# Varying a minibinder against a DUF2811 domain-containing protein

The target was a DUF2811 domain-containing protein from Cyanophyceae.

Target sequence: MQLNVSVLAEIPEDLHNALNGFLETHPTWDQDRMYAAALSLFLLQNGQKEGDQTPSRIYLDTLFDYAR

Starting binder: SNGEILSKKEIKEDIRYILDYIFAFIDGDKEFMATVSKKELIERMERLKPYGTEDQKKSIDEYIKYLKSGETPTRSAAINATEALTAIIEGAQ

Modelled complex:
């Protein structure tokens, strides 16, 4: 099984409401999947390219291989 | 090919094929990139465009332009194509 961590973060209320709206209309998504995909994409866009392929692997997993 | 209607499975397969290449580029995996036919890659990207918005088509076209010219894509072009393809797969589910 994949090792997971729990983190505590504060986000704007309007963003949280938008997330909830998305999840209501996309039943194959949940909050964990959404955060994993979003963080992966941010790191792909802004991270150092060399040495760490974790964001690429996680992003592909969230799109094609997500099992909940 | 023009006018082709893709199943949800075919859409997902095309997007996975394309993203494997795009992410190999982002990750610097030149060995994997060398195994991928650019002609096949472009064909798959082109037949997905009808499923995207105009902005998504623009992002896909920008990446195709790099593939055809042989120029190295910018990181932004690769991410923009990824976002467009992600939106298309979500609409297919």
């Amino acid at each position: 099984m994949q090792l997971n961590v729990s983190v505590l973060a504060e986000i704007p209320e309007d963003l949280h409401n938008a997330l909830n709206g998305f999840l209501e209309t996309h039943p194959t998504w949940d909050q964990d999947r959404m955060y994993a995909a979003a963080l992966s994409l941010f790191l792909l866009q802004n991270g150092q390219k060399e040495g760490d392929q974790t964001p690429s692997r996680i992003y592909l997993d969230t799109l094609f291989d997500y099992a909940r | 090919s023009n006018g082709e209607i893709l199943s949800k499975k075919e859409i997902k397969e095309d997007i996975r094929y394309i993203l494997d290449y795009i992410f190999a580029f982002i990750d610097g995996d030149k060995e994997f990139m060398a195994t991928v036919s650019k002609k096949e890659l472009i064909e798959r990207m082109e037949r997905l465009k009808p499923y995207g918005t105009e902005d998504q088509k623009k992002s896909i076209d920008e990446y195709i332009k790099y593939l055809k010219s042989g120029e190295t894509p910018t990181r932004s072009a690769a991410i923009n194509a990824t976002e467009a393809l992600t939106a298309i797969i979500e609409g297919a589910q």

Every structure here, and every verdict on whether a change helped, hurt or preserved binding, came from computation rather than measurement.

## Step 1: Asp27Pro

The Asp27Pro variant was predicted to bind more weakly than the starting design, which served as the reference until a variant beat it. Asp27, in the binder's first helix, had rested against target Gln53 and hydrogen-bonded to target Ser56. The variant could not be placed reliably on the target, perhaps because proline lacks a hydrogen-bonding side chain and tends to disturb helices.

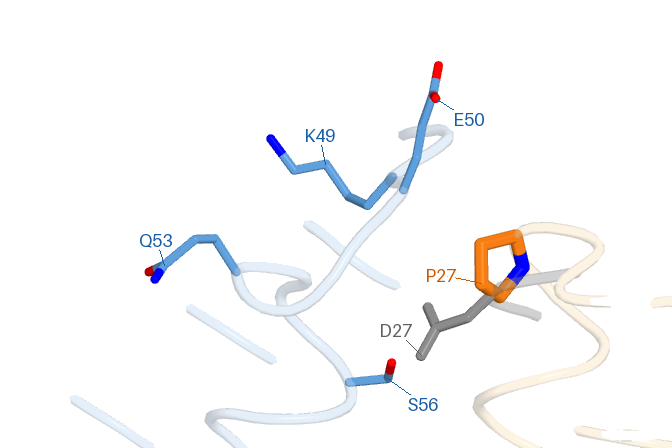
Asp27Pro near target Gln53 and Ser56, with the old side chain gray, the new one orange and target residues blue. Here and below, any dashes link polar atoms that lie close in one sampled model; the discussion ignores those that don't recur across predictions.

## Step 2: Ile79Gly

For predicted binding, Ile79Gly was detrimental. Ile79, in the binder's fifth helix, had covered target Leu41, Leu44 and Gln45. No dependable complex emerged with glycine, which has no side chain to cover that largely nonpolar patch and may also have loosened the helix.

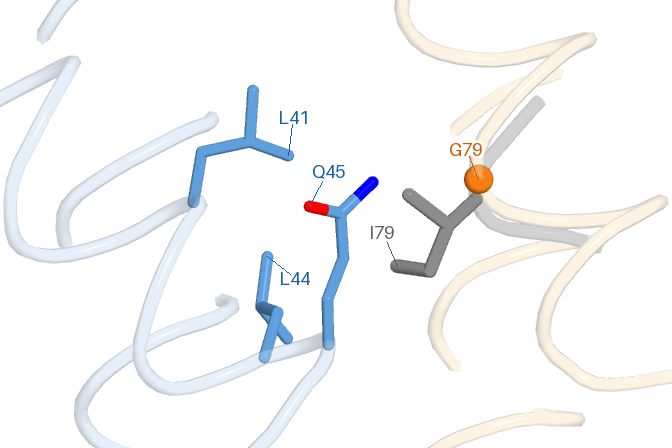
Ile79Gly beside target Leu41, Leu44 and Gln45.

## Step 3: Ile26Leu

Computed affinity was roughly maintained after Ile26Leu. In the first helix, Ile26 had only grazed target Leu44, whereas leucine settled against it. The closer contact brought no clear advantage, so isoleucine stayed.

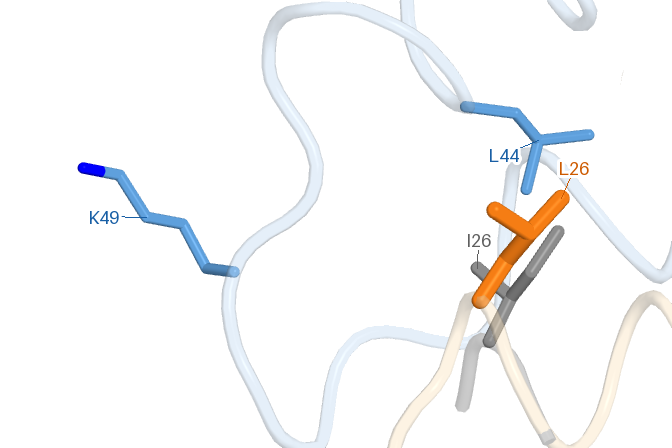
Ile26Leu with target Leu44 and Lys49.

## Step 4: Asp27Gln

Asp27Gln weakened predicted binding, and the binder's placement became uncertain. Glutamine can form hydrogen bonds, but it is longer than aspartate and uncharged, so it may have been a poorer match for target Gln53 and Ser56.

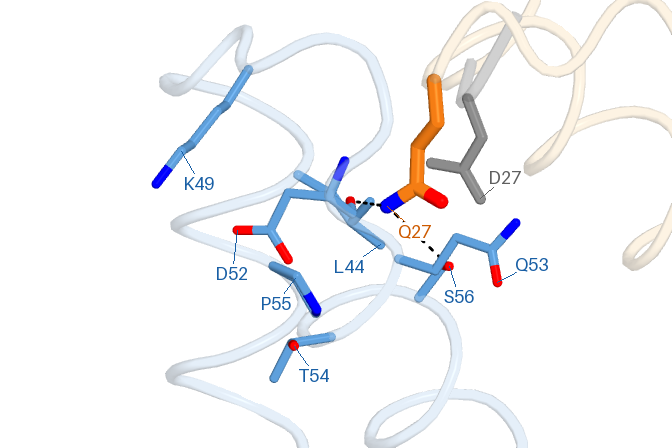
Asp27Gln among target residues including Asp52, Gln53 and Ser56.

## Step 5: Ile89Leu

With Ile89Leu in place, the model suggested that the binder plausibly held the target better. Ile89, in the fifth helix, had touched target Phe64. Leucine kept that contact and reached target Leu63, while binder Lys12 also came against Phe64. Moving the side chain's branch point outward apparently suited this hydrophobic surface, and the variant became the reference.

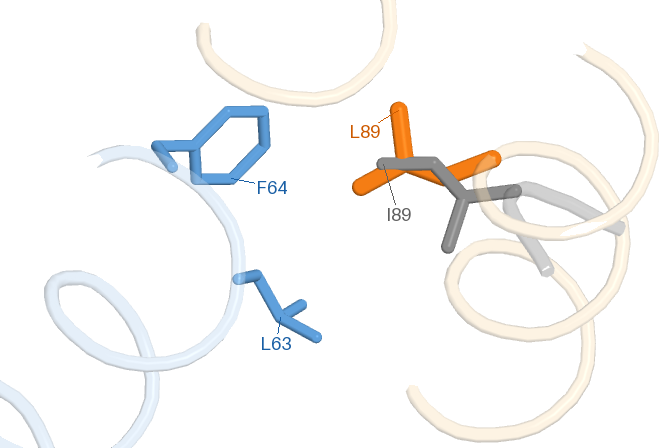
Ile89Leu beside target Leu63 and Phe64.

## Step 6: Phe23Ser

The thing to know about Phe23Ser is that it greatly weakened the predicted interaction. From the first helix, Phe23 had spanned target Leu44, Ser56, Tyr59 and Leu60. The variant gave no trustworthy arrangement to inspect, but small, polar serine probably left much of that surface uncovered.

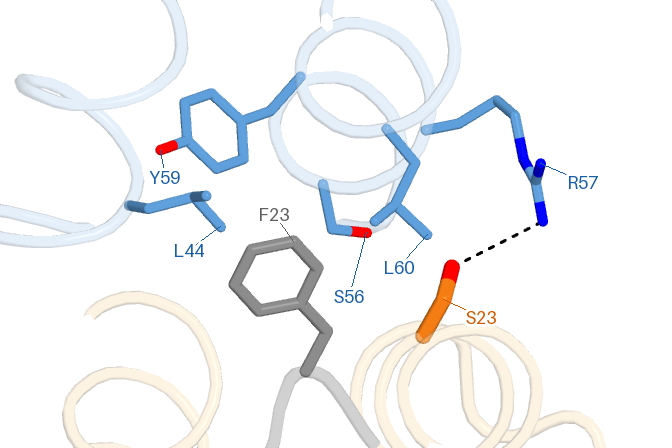
Phe23Ser with target Leu44, Ser56, Tyr59 and Leu60.

## Step 7: Leu89Arg

The Leu89Arg variant's modelled binding was far weaker than that of the reference. Leu89 had lain against target Leu63 and Phe64, neither of which offers a partner for a positive charge. That mismatch was a likely cause, although the variant's position on the target remained unresolved.

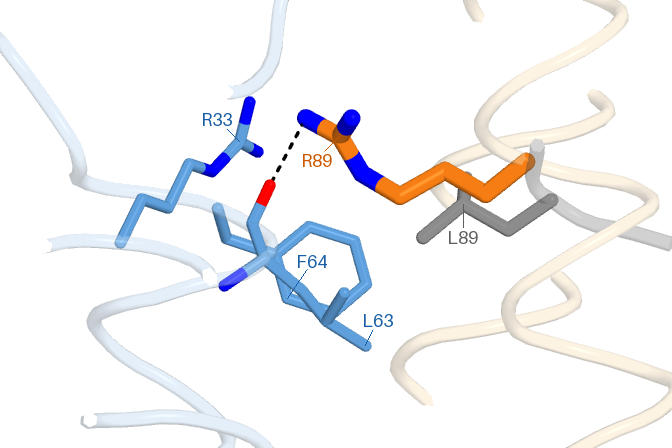
Leu89Arg near target Arg33, Leu63 and Phe64.

## Step 8: Glu90Val

For computed binding, Glu90Val was beneficial. Glu90, in the fifth helix, had leaned on target Trp29 and hydrogen-bonded to it. Valine gave up the bond but nestled against target Phe22, His26 and Trp29, suggesting that these rings favored a compact nonpolar neighbor. Elsewhere, binder Arg16 gained a salt bridge to target Asp65. Val90 joined Leu89 in the reference.

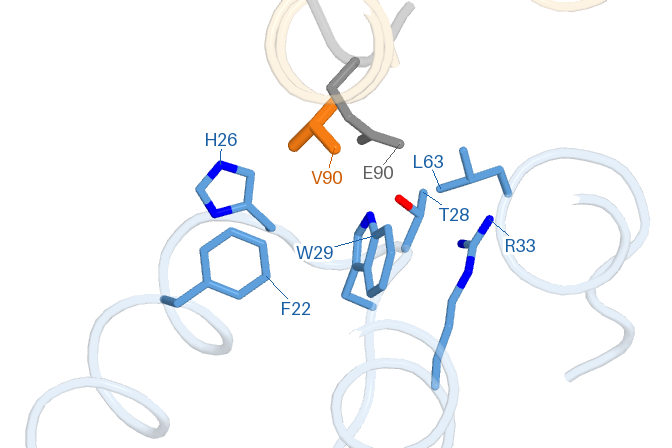
Glu90Val among target residues including Phe22, His26 and Trp29.

## Step 9: Phe23Lys and Gln93Asn

Predicted affinity fell sharply after Phe23Lys and Gln93Asn. Lys23 touched target Ser56, Arg57 and Leu60 but missed Leu44 and Tyr59. At the binder's tail, Gln93 had hydrogen-bonded to target Thr28 and Trp29, while the shorter asparagine found no lasting partner. Binder Ile15 also lost touch with target Phe64. The added charge, the missing bonds or both could have been responsible.

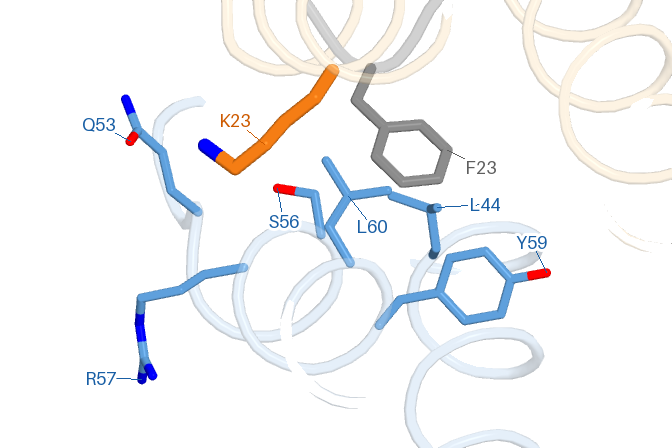
Phe23Lys with target Leu44, Ser56, Arg57, Tyr59 and Leu60.

## Step 10: Ile15Tyr and Arg16Ile

Together, Ile15Tyr and Arg16Ile severely weakened modelled binding. Both original residues had met target Phe64 from the first helix, and Arg16 had also paired with target Asp65. Isoleucine cannot make that salt bridge, and tyrosine may have crowded Phe64. No reliable structure emerged, and the two effects could not be separated.

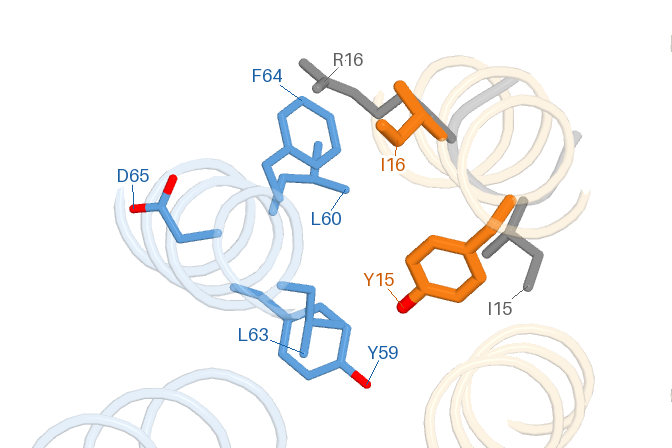
Ile15Tyr and Arg16Ile near target Leu60, Leu63, Phe64 and Asp65.

## Step 11: Leu19Phe

With Leu19Phe in place, predicted binding was plausibly about the same. In the reference, this first-helix leucine touched target Phe64, and the larger ring extended to target Leu60 and Leu63 as well. The wider contact did not translate into a gain, so Leu19 was retained.

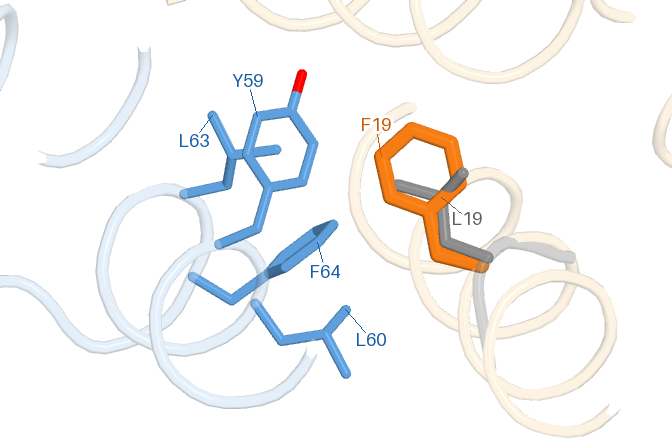
Leu19Phe beside target Tyr59, Leu60, Leu63 and Phe64.

## Step 12: Ile79Glu

The main point about Ile79Glu is that it weakened the computed interaction. Glutamate kept contact with target Gln45 but let go of Leu41 and Leu44, and binder Thr82 parted from target Tyr59. As with glycine, the likely problem was the loss of a nonpolar partner for the target's leucines.

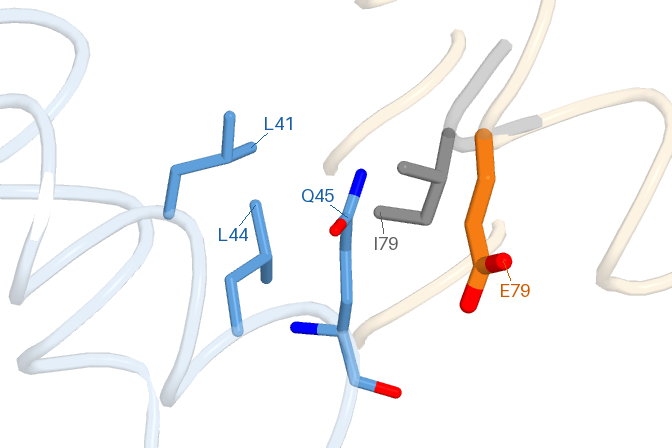
Ile79Glu with target Leu41, Leu44 and Gln45.

## Step 13: Ile26Asp

The Ile26Asp variant was expected to bind far more weakly than the reference. Isoleucine had merely brushed target Leu44, and aspartate made no persistent contact, but neighboring binder Asp27 lost its hydrogen bond to target Ser56. Since leucine had been tolerated, a hydrophobic residue here may have helped hold this part of the binder in position.

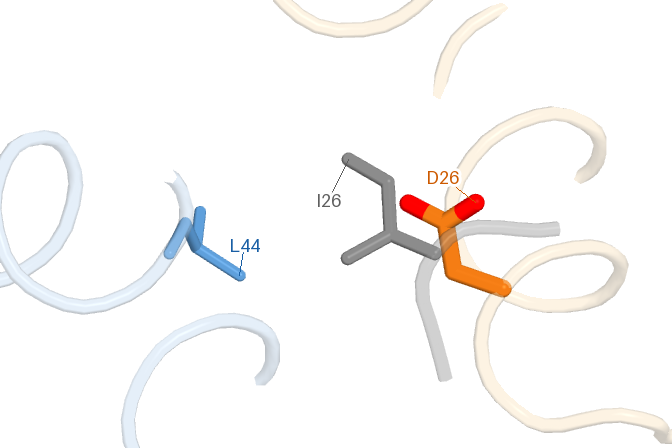
Ile26Asp beside target Leu44.

## Step 14: Ile15Leu and Ile26Asp

For predicted binding, combining Ile15Leu with Ile26Asp was highly detrimental. The complex was too uncertain to show whether Leu15 preserved the contact with target Phe64. Ile26Asp alone had already caused a large loss, so the result showed only that Leu15 did not rescue it.

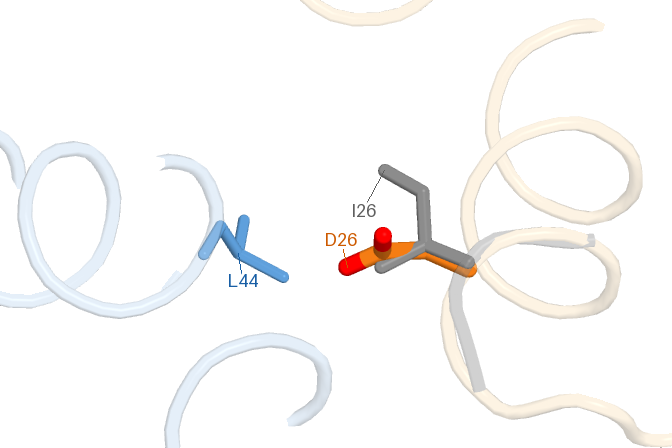
Ile26Asp near target Leu44, with the variant laid onto the earlier design's pose.

## Step 15: Phe23Leu

Modelled affinity increased after Phe23Leu. Leucine stayed against target Ser56 and Leu60 while giving up the ring's contacts with Leu44 and Tyr59. The contacts alone did not explain the gain, though a smaller hydrophobic side chain may have fitted with less strain. Leu23 was carried into the reference.

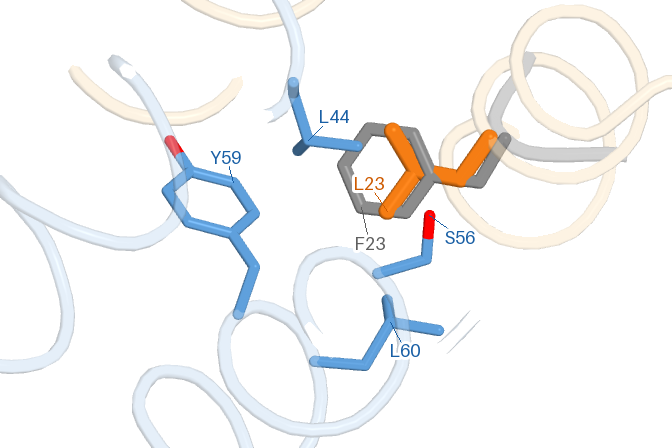
Phe23Leu with target Leu44, Ser56, Tyr59 and Leu60.

## Step 16: Leu23Gln

Leu23Gln greatly weakened predicted binding. Glutamine still touched target Leu60 and even hydrogen-bonded to target Ser56, but binder Thr86 no longer pressed against target Tyr59. The new bond probably failed to repay the cost of taking a polar group out of water, in keeping with the poor showing of the serine and lysine variants.

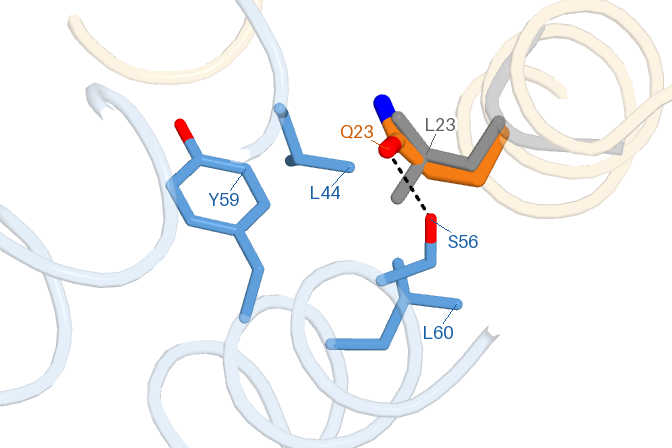
Leu23Gln beside target Leu44, Ser56, Tyr59 and Leu60.

## Step 17: Asp27Asn and Ile79Leu

With Asp27Asn and Ile79Leu in place, the binder plausibly bound worse, according to the prediction. Asn27 preserved aspartate's contacts with target Gln53 and Ser56. Leu79 touched target Gln45 but lost Leu44. Nearby, binder Arg75 lost its hydrogen bond to the backbone of target Gln45, while binder Glu83 gained one to that residue. Either this rearrangement or the missing charge at position 27 could have explained the decline.

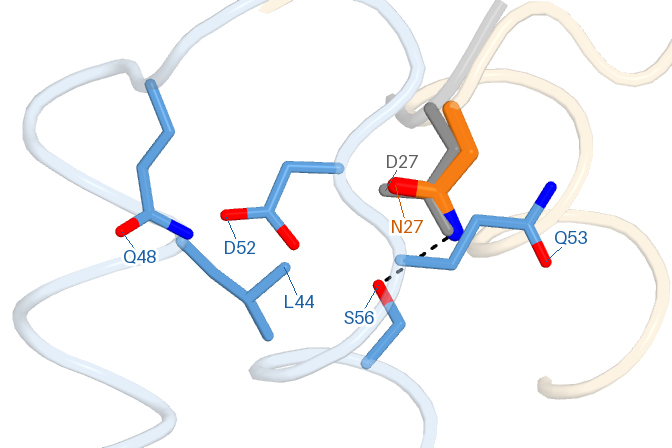
Asp27Asn among target residues including Asp52, Gln53 and Ser56.

## Step 18: Arg75Lys and Ile79Met

What mattered about Arg75Lys and Ile79Met was that together they strengthened the predicted interaction. In the fifth helix, Lys75 kept arginine's hydrogen bonds to the backbone of target Leu44 and Gln45 and also rested against Gln45. Met79 covered both residues and reached target Leu41, which isoleucine no longer touched in the reference. Methionine's flexible reach may have helped, but neither change was tried alone. Both entered the reference.

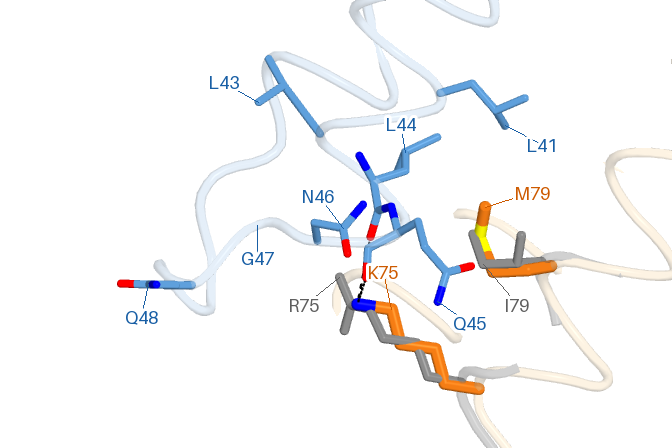
Arg75Lys and Ile79Met near target Leu41, Leu44 and Gln45.

## Step 19: Arg16Tyr

The Arg16Tyr variant's computed binding was far weaker than that of the reference. Tyrosine kept the contact with target Phe64 and added Leu60 and Arg68, but the salt bridge to target Asp65 disappeared. That charge pair seemed to be worth more than the added surface, a reading consistent with the earlier variant containing Arg16Ile.

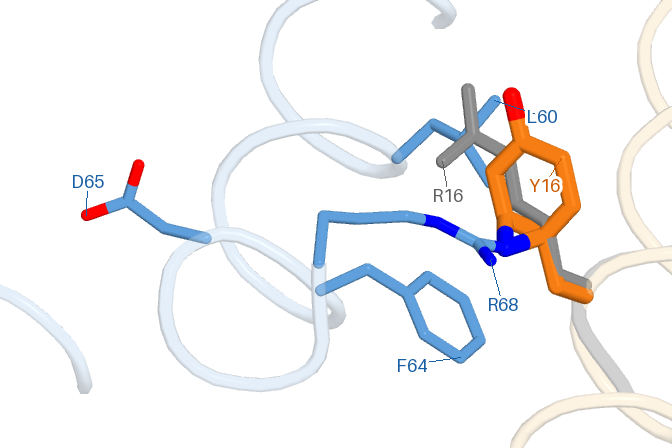
Arg16Tyr with target Leu60, Phe64, Asp65 and Arg68.

## The final design

The best design overall came from step 18 and carried Phe23Leu, Arg75Lys, Ile79Met, Ile89Leu and Glu90Val. It was predicted to bind far better than the start, and its interface was modelled with confidence.

Final binder: SNGEILSKKEIKEDIRYILDYILAFIDGDKEFMATVSKKELIERMERLKPYGTEDQKKSIDEYIKYLKSGETPTKSAAMNATEALTAILVGAQ

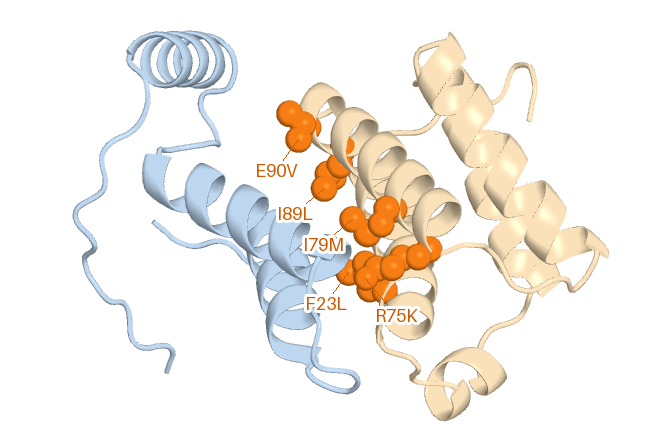
The final complex, with the target pale blue, the binder pale orange and side chains that differ from the start as orange spheres.

## What this target wants from a binder

The predictions favored well-fitted hydrophobic side chains on the binder's first and fifth helices. These included leucine at 23 against target Ser56 and Leu60, leucine at 89 against target Leu63 and Phe64, and valine at 90 against target Phe22 and Trp29. Methionine at 79, paired with lysine at 75, suited target Leu41, Leu44 and Gln45. Binder Lys12, Ile15 and Leu19 also gathered around target Phe64, and binder Thr82 and Thr86 met target Tyr59.

The favored polar residues had specific partners on the target: binder Arg16 paired with Asp65, binder Asp27 with Ser56, and binder Lys75 with the backbone of Leu44 and Gln45. Binder Gln93 bonded to target Thr28 and Trp29, though its contribution was never isolated.

The predictions argued against polar or charged residues at binder positions 23, 26 and 89, glycine or glutamate at 79, proline or glutamine at 27, and giving up the salt bridge at 16. Touching more of the target was an unreliable guide, since phenylalanine brought no clear gain at 19 and did worse than leucine at 23.